The target is the bacterial putative glyoxalase superfamily protein PhnB.

Target sequence: MTRTVFALARYEDPAKAIEFLAAAFGFTAHEVSKDDSGAVVHAELLVGDDMIMIGKGQPGGPGIYVAVDDPDAHHDHAKAAGATITMELVDQSYGSREYGCADIEGNTWFFGTYRP

Starting antibody Fv, numbered sequentially along each chain: VH: EVKLLESGGGLVQPGGSLKLSCAASGFDEDLVRMNWVRQAPGKGLEWIGEISLSSGIINYTPSLKDKFIISRDNAKNTLYLQMIKVRSEDTALYYCVRHNLLDNRFESWGQGTLVTVSA VL: QAVVTQESALTTSPGETVTLTCRSSTGAVRRRPLPNWVQEKPDHLFTGLIGGPNNRFPGVPARFSGSLIGDKAALTITGAQTEDEAIYFCALREQFYWVFGGGTKLTVL

Modelled complex:
């Protein structure tokens, strides 16, 4: 399936962010690019069949929703890894079990069972 | 090239404990996870778990999470595997493996250390 | 917990093209984006071949290539050589853990 839209999350320290997102959320680095000084400036993380992009810059863009099969286990793992829970696990009226959190640079994420 | 050398294997009785070590030539790359993998005699490879060198976050194969404790000491470039209440099926060569997130590769394997569990 | 399945054995001849496959019990490989292929030669000598869908390791011959075919990861050896006789393991990534397949013994006669 050819994708057209990709989320872009920005971080002051992309290398640390990539490691956190991979370890805490289960994303997988597919491509990582460095500048001439060796600093990470871009990455592409696989999330199941989808991809998100990582860039260097100020955090604080729109929240990103990610569908997961087991949001309870995902929540516990992310919290133990240092994510800040911003919305407790809840069953939403539209048939999704989900939670929300902030990562190590304050970017907002939501994880739930709903698949649009 | 990062070199890996496992040690601490040997003969252990069922119900015993054993702590394996993996000495690495370097531990200082940001996008690295260290892994433990085992191979029982005549069997394939079984992934045990991983630890992120930078964050210290640990993941295990779900069925193995109560049998092993992974840890590391970045100052000593050393990865550890604590084995708990070993059984005969834990007899295997235990490998330390470096995984690089930059290109998603199991890029370096140690030679393995043999653990033999016998009554 | 996922199970990864590979052919137990395949036989080929020098110069032939051979394809090894790898499938996850939890779904199509397209939903498991991290196939890794590892070669084991005698005395437990492990060499990484392919990371991700087709990232060949430095020094790995160009005859080795990775791909996704339907619901499976595939390793293709185009023009097999006698030194390619080995056991080939596939590893697939679940969200938080890896699963190795049982390995394929490739014989080159």

All structures and binding outcomes here are computed predictions, not laboratory measurements.

## Heavy Ser55

Heavy Ser55 only grazes target Glu19. Where does swapping heavy Ser55 to Asn land relative to the starting design?

Prediction: Above it, making this candidate the running best. Asn55 lightly touches target Glu19 and Phe20. Heavy Leu31 now packs against that glutamate, although heavy Ser52 loses its hydrogen bond to it and heavy Asp30 brings a like charge close. These mixed changes do not clearly explain the gain.

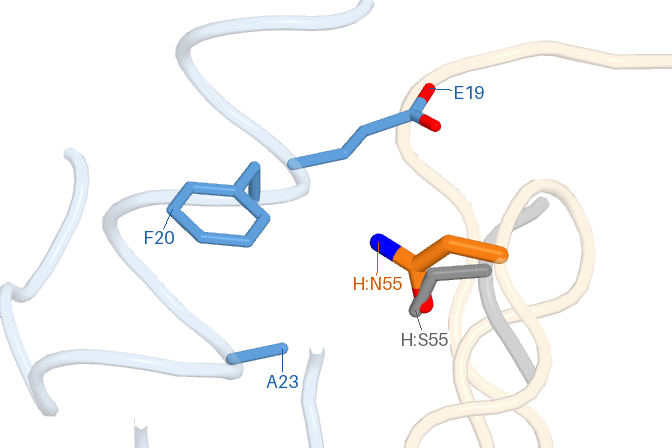
Heavy Ser55 to Asn beside target Glu19, Phe20 and Ala23, with the old side chain gray, the new one orange and target residues blue. Throughout, dashed lines are the polar contacts of just the one model drawn; the text goes by what most predictions agree on, which may be fewer bonds.

## Heavy Arg33 and light Phe96

Heavy Arg33 rests on target Ala22, while light Phe96 covers target Ala24, Phe25, Gly26, His74 and His77. What is the verdict on heavy Arg33 to Leu with light Phe96 to Gly?

Prediction: Unfavourable; modelled binding goes down. Leu33 makes no lasting contact, and Gly96 only brushes target Gly26. Removing the broad aromatic ring is a likely cost, though neither swap is tested alone.

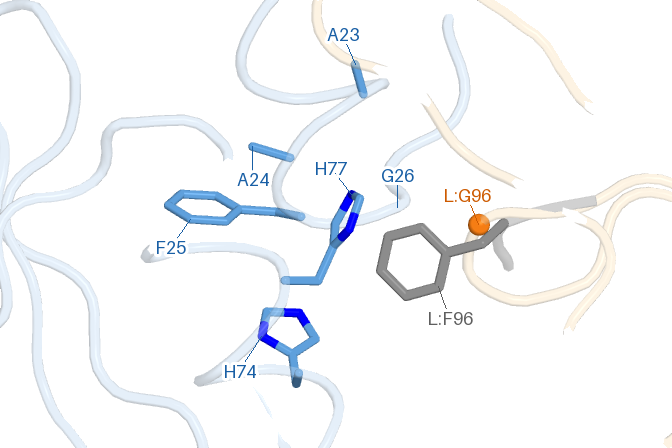
Light Phe96 to Gly beside target Ala24, Phe25, Gly26, His74 and His77.

## Heavy Asp30 and Asn59

Heavy Asp30 sits near the like charge of target Glu19, and heavy Asn59 hydrogen-bonds to target His77. Is heavy Asp30 to Tyr with heavy Asn59 to His a downgrade?

Prediction: Yes, a downgrade. Tyr30 meets target Ala15, while His59 contacts target Ala23 and hydrogen-bonds to its backbone. These contacts may not repay the lost link to His77, but either swap could be responsible.

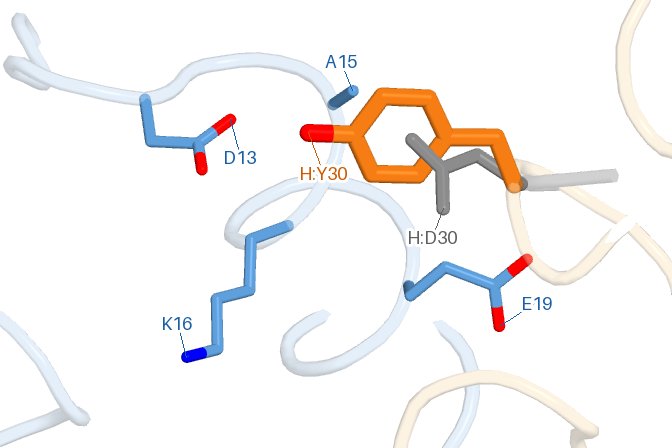
Heavy Asp30 to Tyr beside target Asp13, Ala15, Lys16 and Glu19.

## Heavy Leu101 and Leu102

Heavy Leu101 skims target Ala29 and Val32, and heavy Leu102 lies against target Val32 and Lys34. What does heavy Leu101 to Tyr with heavy Leu102 to Trp do to affinity?

Prediction: It reduces the expected affinity. Tyr101 reaches target Glu19, Ala22 and Ala29, and Trp102 keeps the leucine's partners. The contacts do not explain the loss; perhaps two adjacent large rings strain the loop.

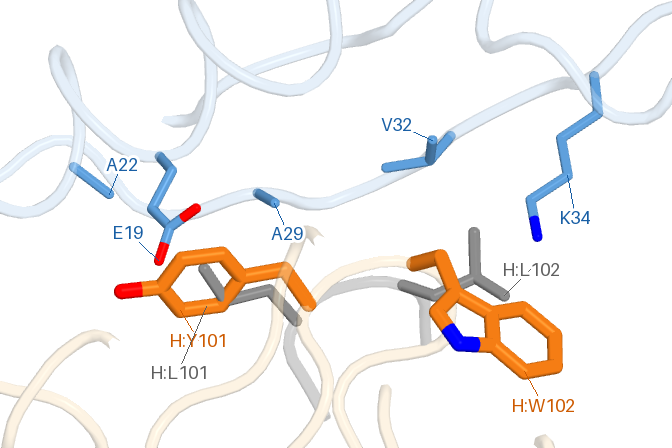
Heavy Leu101 to Tyr and Leu102 to Trp beside target Glu19, Ala22, Ala29, Val32 and Lys34.

## Heavy Asn59

The running best retains the hydrogen bond from heavy Asn59 to target His77. Where does heavy Asn59 to Glu land?

Prediction: Far below the running best. The candidate has no reliable modelled pose, so its contacts cannot be read. A negative charge may be costly to bury here.

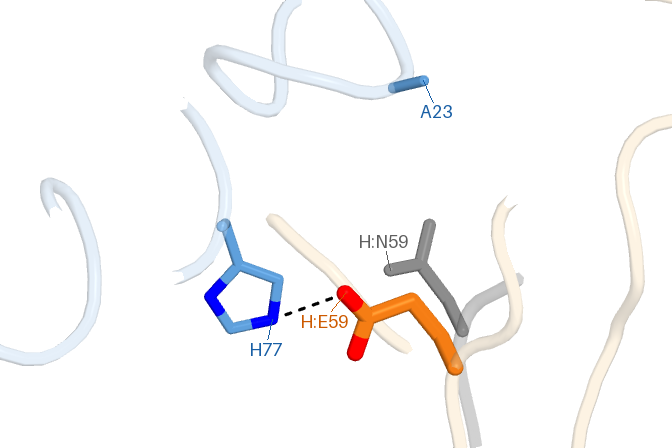
Heavy Asn59 to Glu, shown with target Ala23 and His77.

## Heavy Arg33 and light Arg30

Heavy Arg33 touches target Ala22, and light Arg30 forms a salt bridge with target Asp49. What verdict goes to heavy Arg33 to Lys with light Arg30 to Trp?

Prediction: Strongly unfavourable; computed binding falls sharply, and the antibody cannot be placed with confidence. Tryptophan cannot form the salt bridge, which is a plausible cause, though the lysine may contribute.

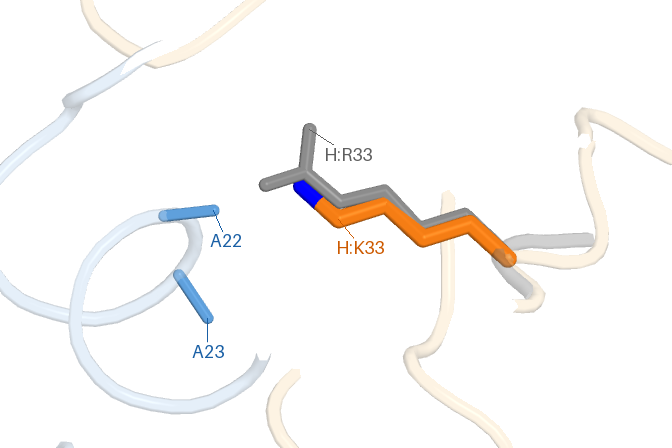
Heavy Arg33 to Lys, shown with target Ala22 and Ala23.

## Heavy Asn59 and light Pro33

Heavy Asn59 bonds to target His77, whereas light Pro33 has no consistent target partner. Should heavy Asn59 to Leu with light Pro33 to Phe count as a downgrade?

Prediction: No, a large upgrade, and both swaps join the running best. Leu59 packs against target Ala23, while Phe33 still lacks a steady partner. Hydrogen bonds form from heavy Ser52 to target Glu19, light Arg31 to target His30, and the light Arg32 backbone to target Thr28. Leucine may suit the nonpolar alanine, and replacing proline may let the light loop settle, but their shares cannot be separated.

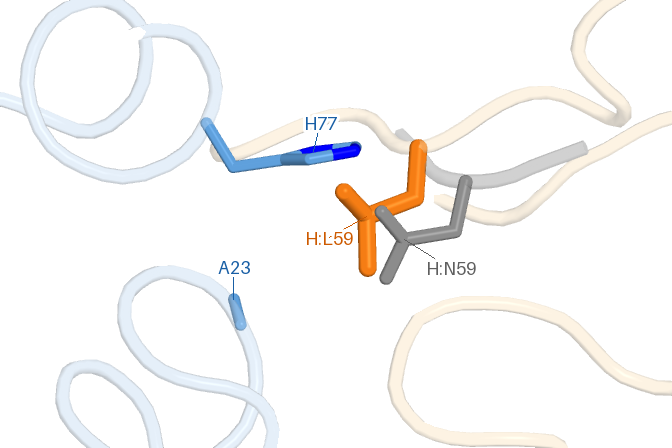
Heavy Asn59 to Leu beside target Ala23 and His77.

## Heavy Ser52 and Leu101

Heavy Ser52 hydrogen-bonds to target Glu19, and heavy Leu101 now leans on the same residue. How does heavy Ser52 to His with heavy Leu101 to Ile affect affinity?

Prediction: It greatly reduces modelled affinity. His52 keeps the bond and adds target Ala23, but Ile101 only skims target Ile18, Glu19 and Ala29, and heavy Ile57 loses target Phe20. Histidine's bulk or isoleucine's branching near the backbone may disturb the fit.

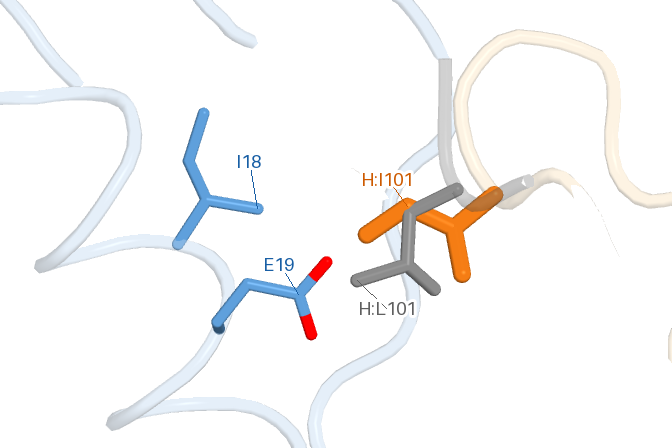
Heavy Leu101 to Ile beside target Ile18 and Glu19.

## Heavy Arg33 and light Leu34

Heavy Arg33 now hydrogen-bonds to the backbone of target Glu19, and light Leu34 rests on target Thr28. Where does heavy Arg33 to Met with light Leu34 to Ser land?

Prediction: Above the running best, which it replaces. Met33 packs against Glu19, and Ser34 just reaches Thr28. Heavy Asp30 trades its closeness to Glu19 for a salt bridge with target Lys34, while heavy Ser54 gains contacts with target Lys16 and Glu19. Better charge pairing may explain the pair's gain.

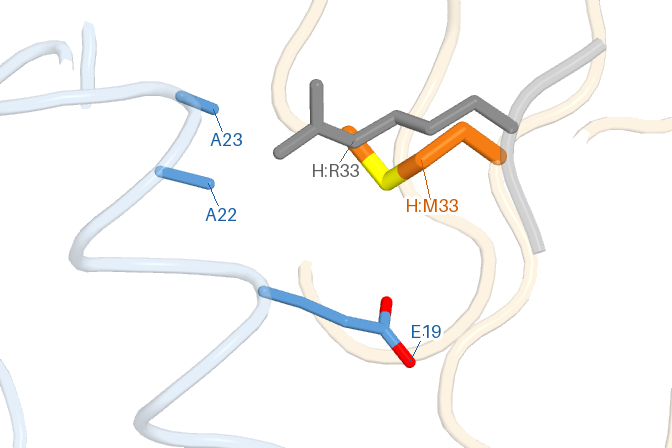
Heavy Arg33 to Met beside target Glu19, Ala22 and Ala23.

## Heavy Ser52 and Leu102

Heavy Ser52 bonds to target Glu19, and heavy Leu102 contacts target Val32 and Lys34. What is the verdict on heavy Ser52 to Gly with heavy Leu102 to Tyr?

Prediction: Neutral; computed binding is about flat, and the running best stays. Tyr102 keeps both partners, but Gly52 has no steady contact, and heavy Asp30 loses its salt bridge. The contacts do not show why these losses cost so little.

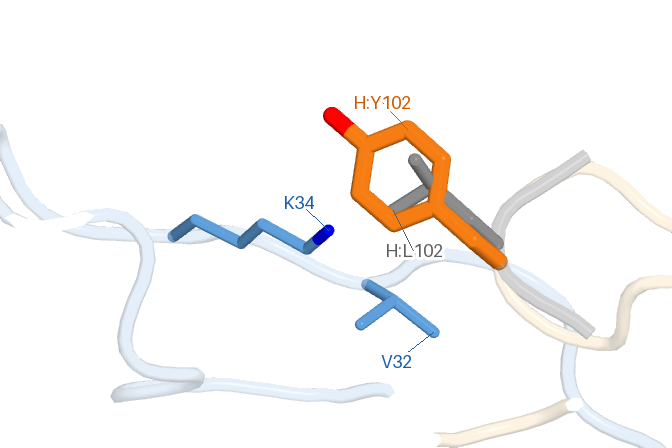
Heavy Leu102 to Tyr beside target Val32 and Lys34.

## Heavy Asn104 and light Ser34

Heavy Asn104 hydrogen-bonds to the backbone of target Ala29, and light Ser34 grazes target Thr28. Is heavy Asn104 to Phe with light Ser34 to Thr a step down?

Prediction: Yes, a step down. Phe104 lies against target Ala29 and His30, and Thr34 against Thr28. The added packing may not offset the lost hydrogen bond and the packing that heavy Ser54 and Asn55 give up.

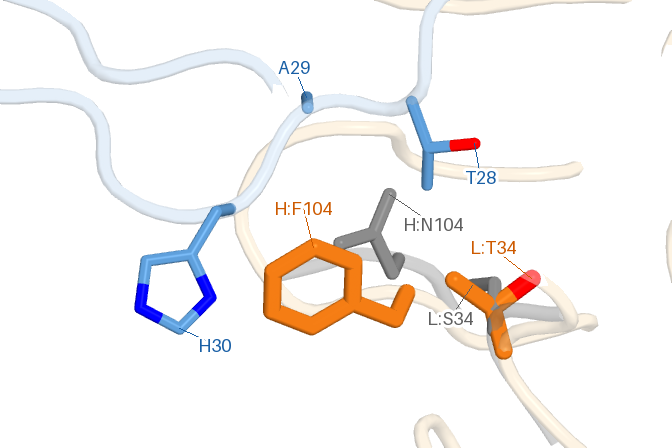
Heavy Asn104 to Phe and light Ser34 to Thr beside target Thr28, Ala29 and His30.

## Heavy Asp30 and light Phe96

Heavy Asp30 touches target Ala15 and pairs with target Lys34; light Phe96 covers target Phe25, Gly26 and His77. What does heavy Asp30 to Ser with light Phe96 to Trp do to affinity?

Prediction: It leaves expected affinity about the same, and neither swap is kept. Ser30 loses the salt bridge, while Trp96 adds target His74 and a hydrogen bond to the backbone of target Ala24. The loss and gain may cancel.

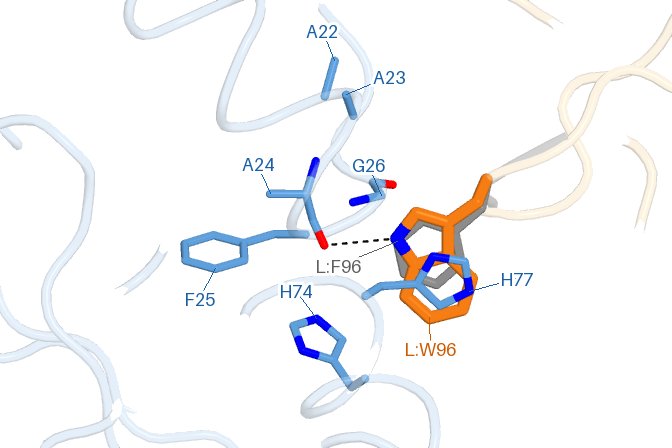
Light Phe96 to Trp beside target Ala24, Phe25, Gly26, His74 and His77.

## Heavy Leu31

Heavy Leu31 sits against target Ala15 and Ile18, and its backbone hydrogen-bonds to target Glu19. Where does heavy Leu31 to Asp land?

Prediction: Far below the running best. Asp31 keeps the backbone bond and takes over the salt bridge to target Lys34 from heavy Asp30. However, it gives up the nonpolar packing and puts a negative charge near Glu19, which together probably explain the drop.

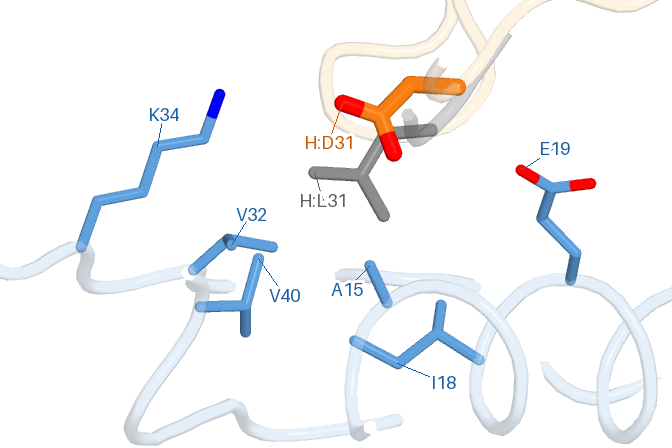
Heavy Leu31 to Asp beside target Ala15, Ile18, Glu19 and Lys34.

## Heavy Ser54 and Leu102

Heavy Ser54 touches target Lys16 and bonds to target Glu19 through both side chain and backbone; heavy Leu102 meets target Val32 and Lys34. What verdict fits heavy Ser54 to Glu with heavy Leu102 to Gln?

Prediction: Neutral; modelled binding hardly moves, and the running best stands. Glu54 keeps only the backbone bond, packs against Lys16 and Glu19, and approaches the like charge of target Asp13. Gln102 retains its packing and adds a hydrogen bond to the backbone of target Val32, which may compensate.

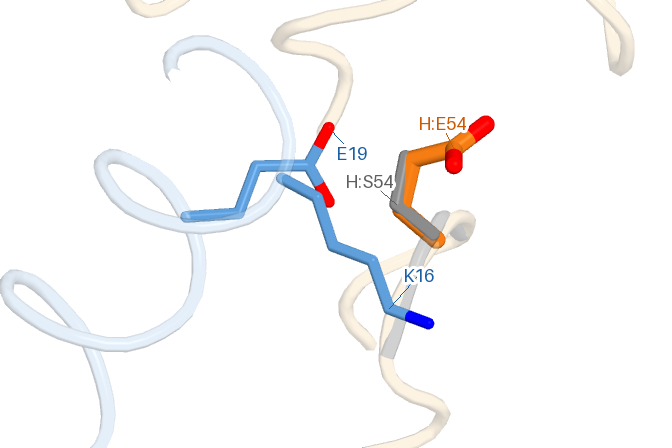
Heavy Ser54 to Glu beside target Lys16 and Glu19.

## Which design comes out best?

The overall best carries heavy Arg33 to Met, Ser55 to Asn and Asn59 to Leu, plus light Pro33 to Phe and Leu34 to Ser. It is predicted to bind far better than the start, with a confidently modelled interface.

Final sequence: VH: EVKLLESGGGLVQPGGSLKLSCAASGFDEDLVMMNWVRQAPGKGLEWIGEISLSNGIILYTPSLKDKFIISRDNAKNTLYLQMIKVRSEDTALYYCVRHNLLDNRFESWGQGTLVTVSA VL: QAVVTQESALTTSPGETVTLTCRSSTGAVRRRFSPNWVQEKPDHLFTGLIGGPNNRFPGVPARFSGSLIGDKAALTITGAQTEDEAIYFCALREQFYWVFGGGTKLTVL

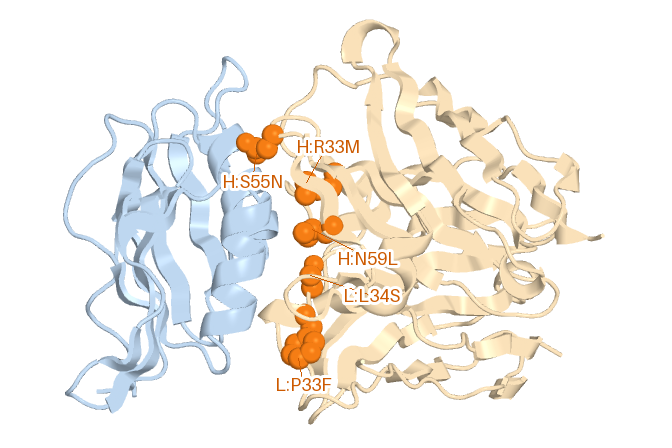
The final complex, with the target pale blue, the antibody pale orange and side chains that differ from the start as orange spheres.

## What does this target want from a binder?

The predictions favour surrounding target Glu19 with uncharged partners: hydrogen bonds from heavy Ser52, Ser54 and the Leu31 backbone, and packing from heavy Met33 and Leu101. They favour nonpolar side chains along that helix, with heavy Leu31 on target Ala15 and Ile18, and heavy Ile57 and Leu59 on target Ala23. Heavy Asn55, the only gain tested alone, ends up contacting target Lys16 and Phe20.

Elsewhere, the favoured design keeps an aromatic ring at light 96, light Arg30 and Arg32 paired with target Asp49, and heavy Asn104 bonded to the target backbone. Heavy 102 appears more tolerant, accepting Tyr or Gln in paired swaps.

The predictions argue most clearly against Asp at heavy 31 and Glu at heavy 59. Less certainly, because the swaps come in pairs, they argue against removing the light 96 ring or the light 30 charge, enlarging heavy 52 or 104, and replacing heavy Leu101.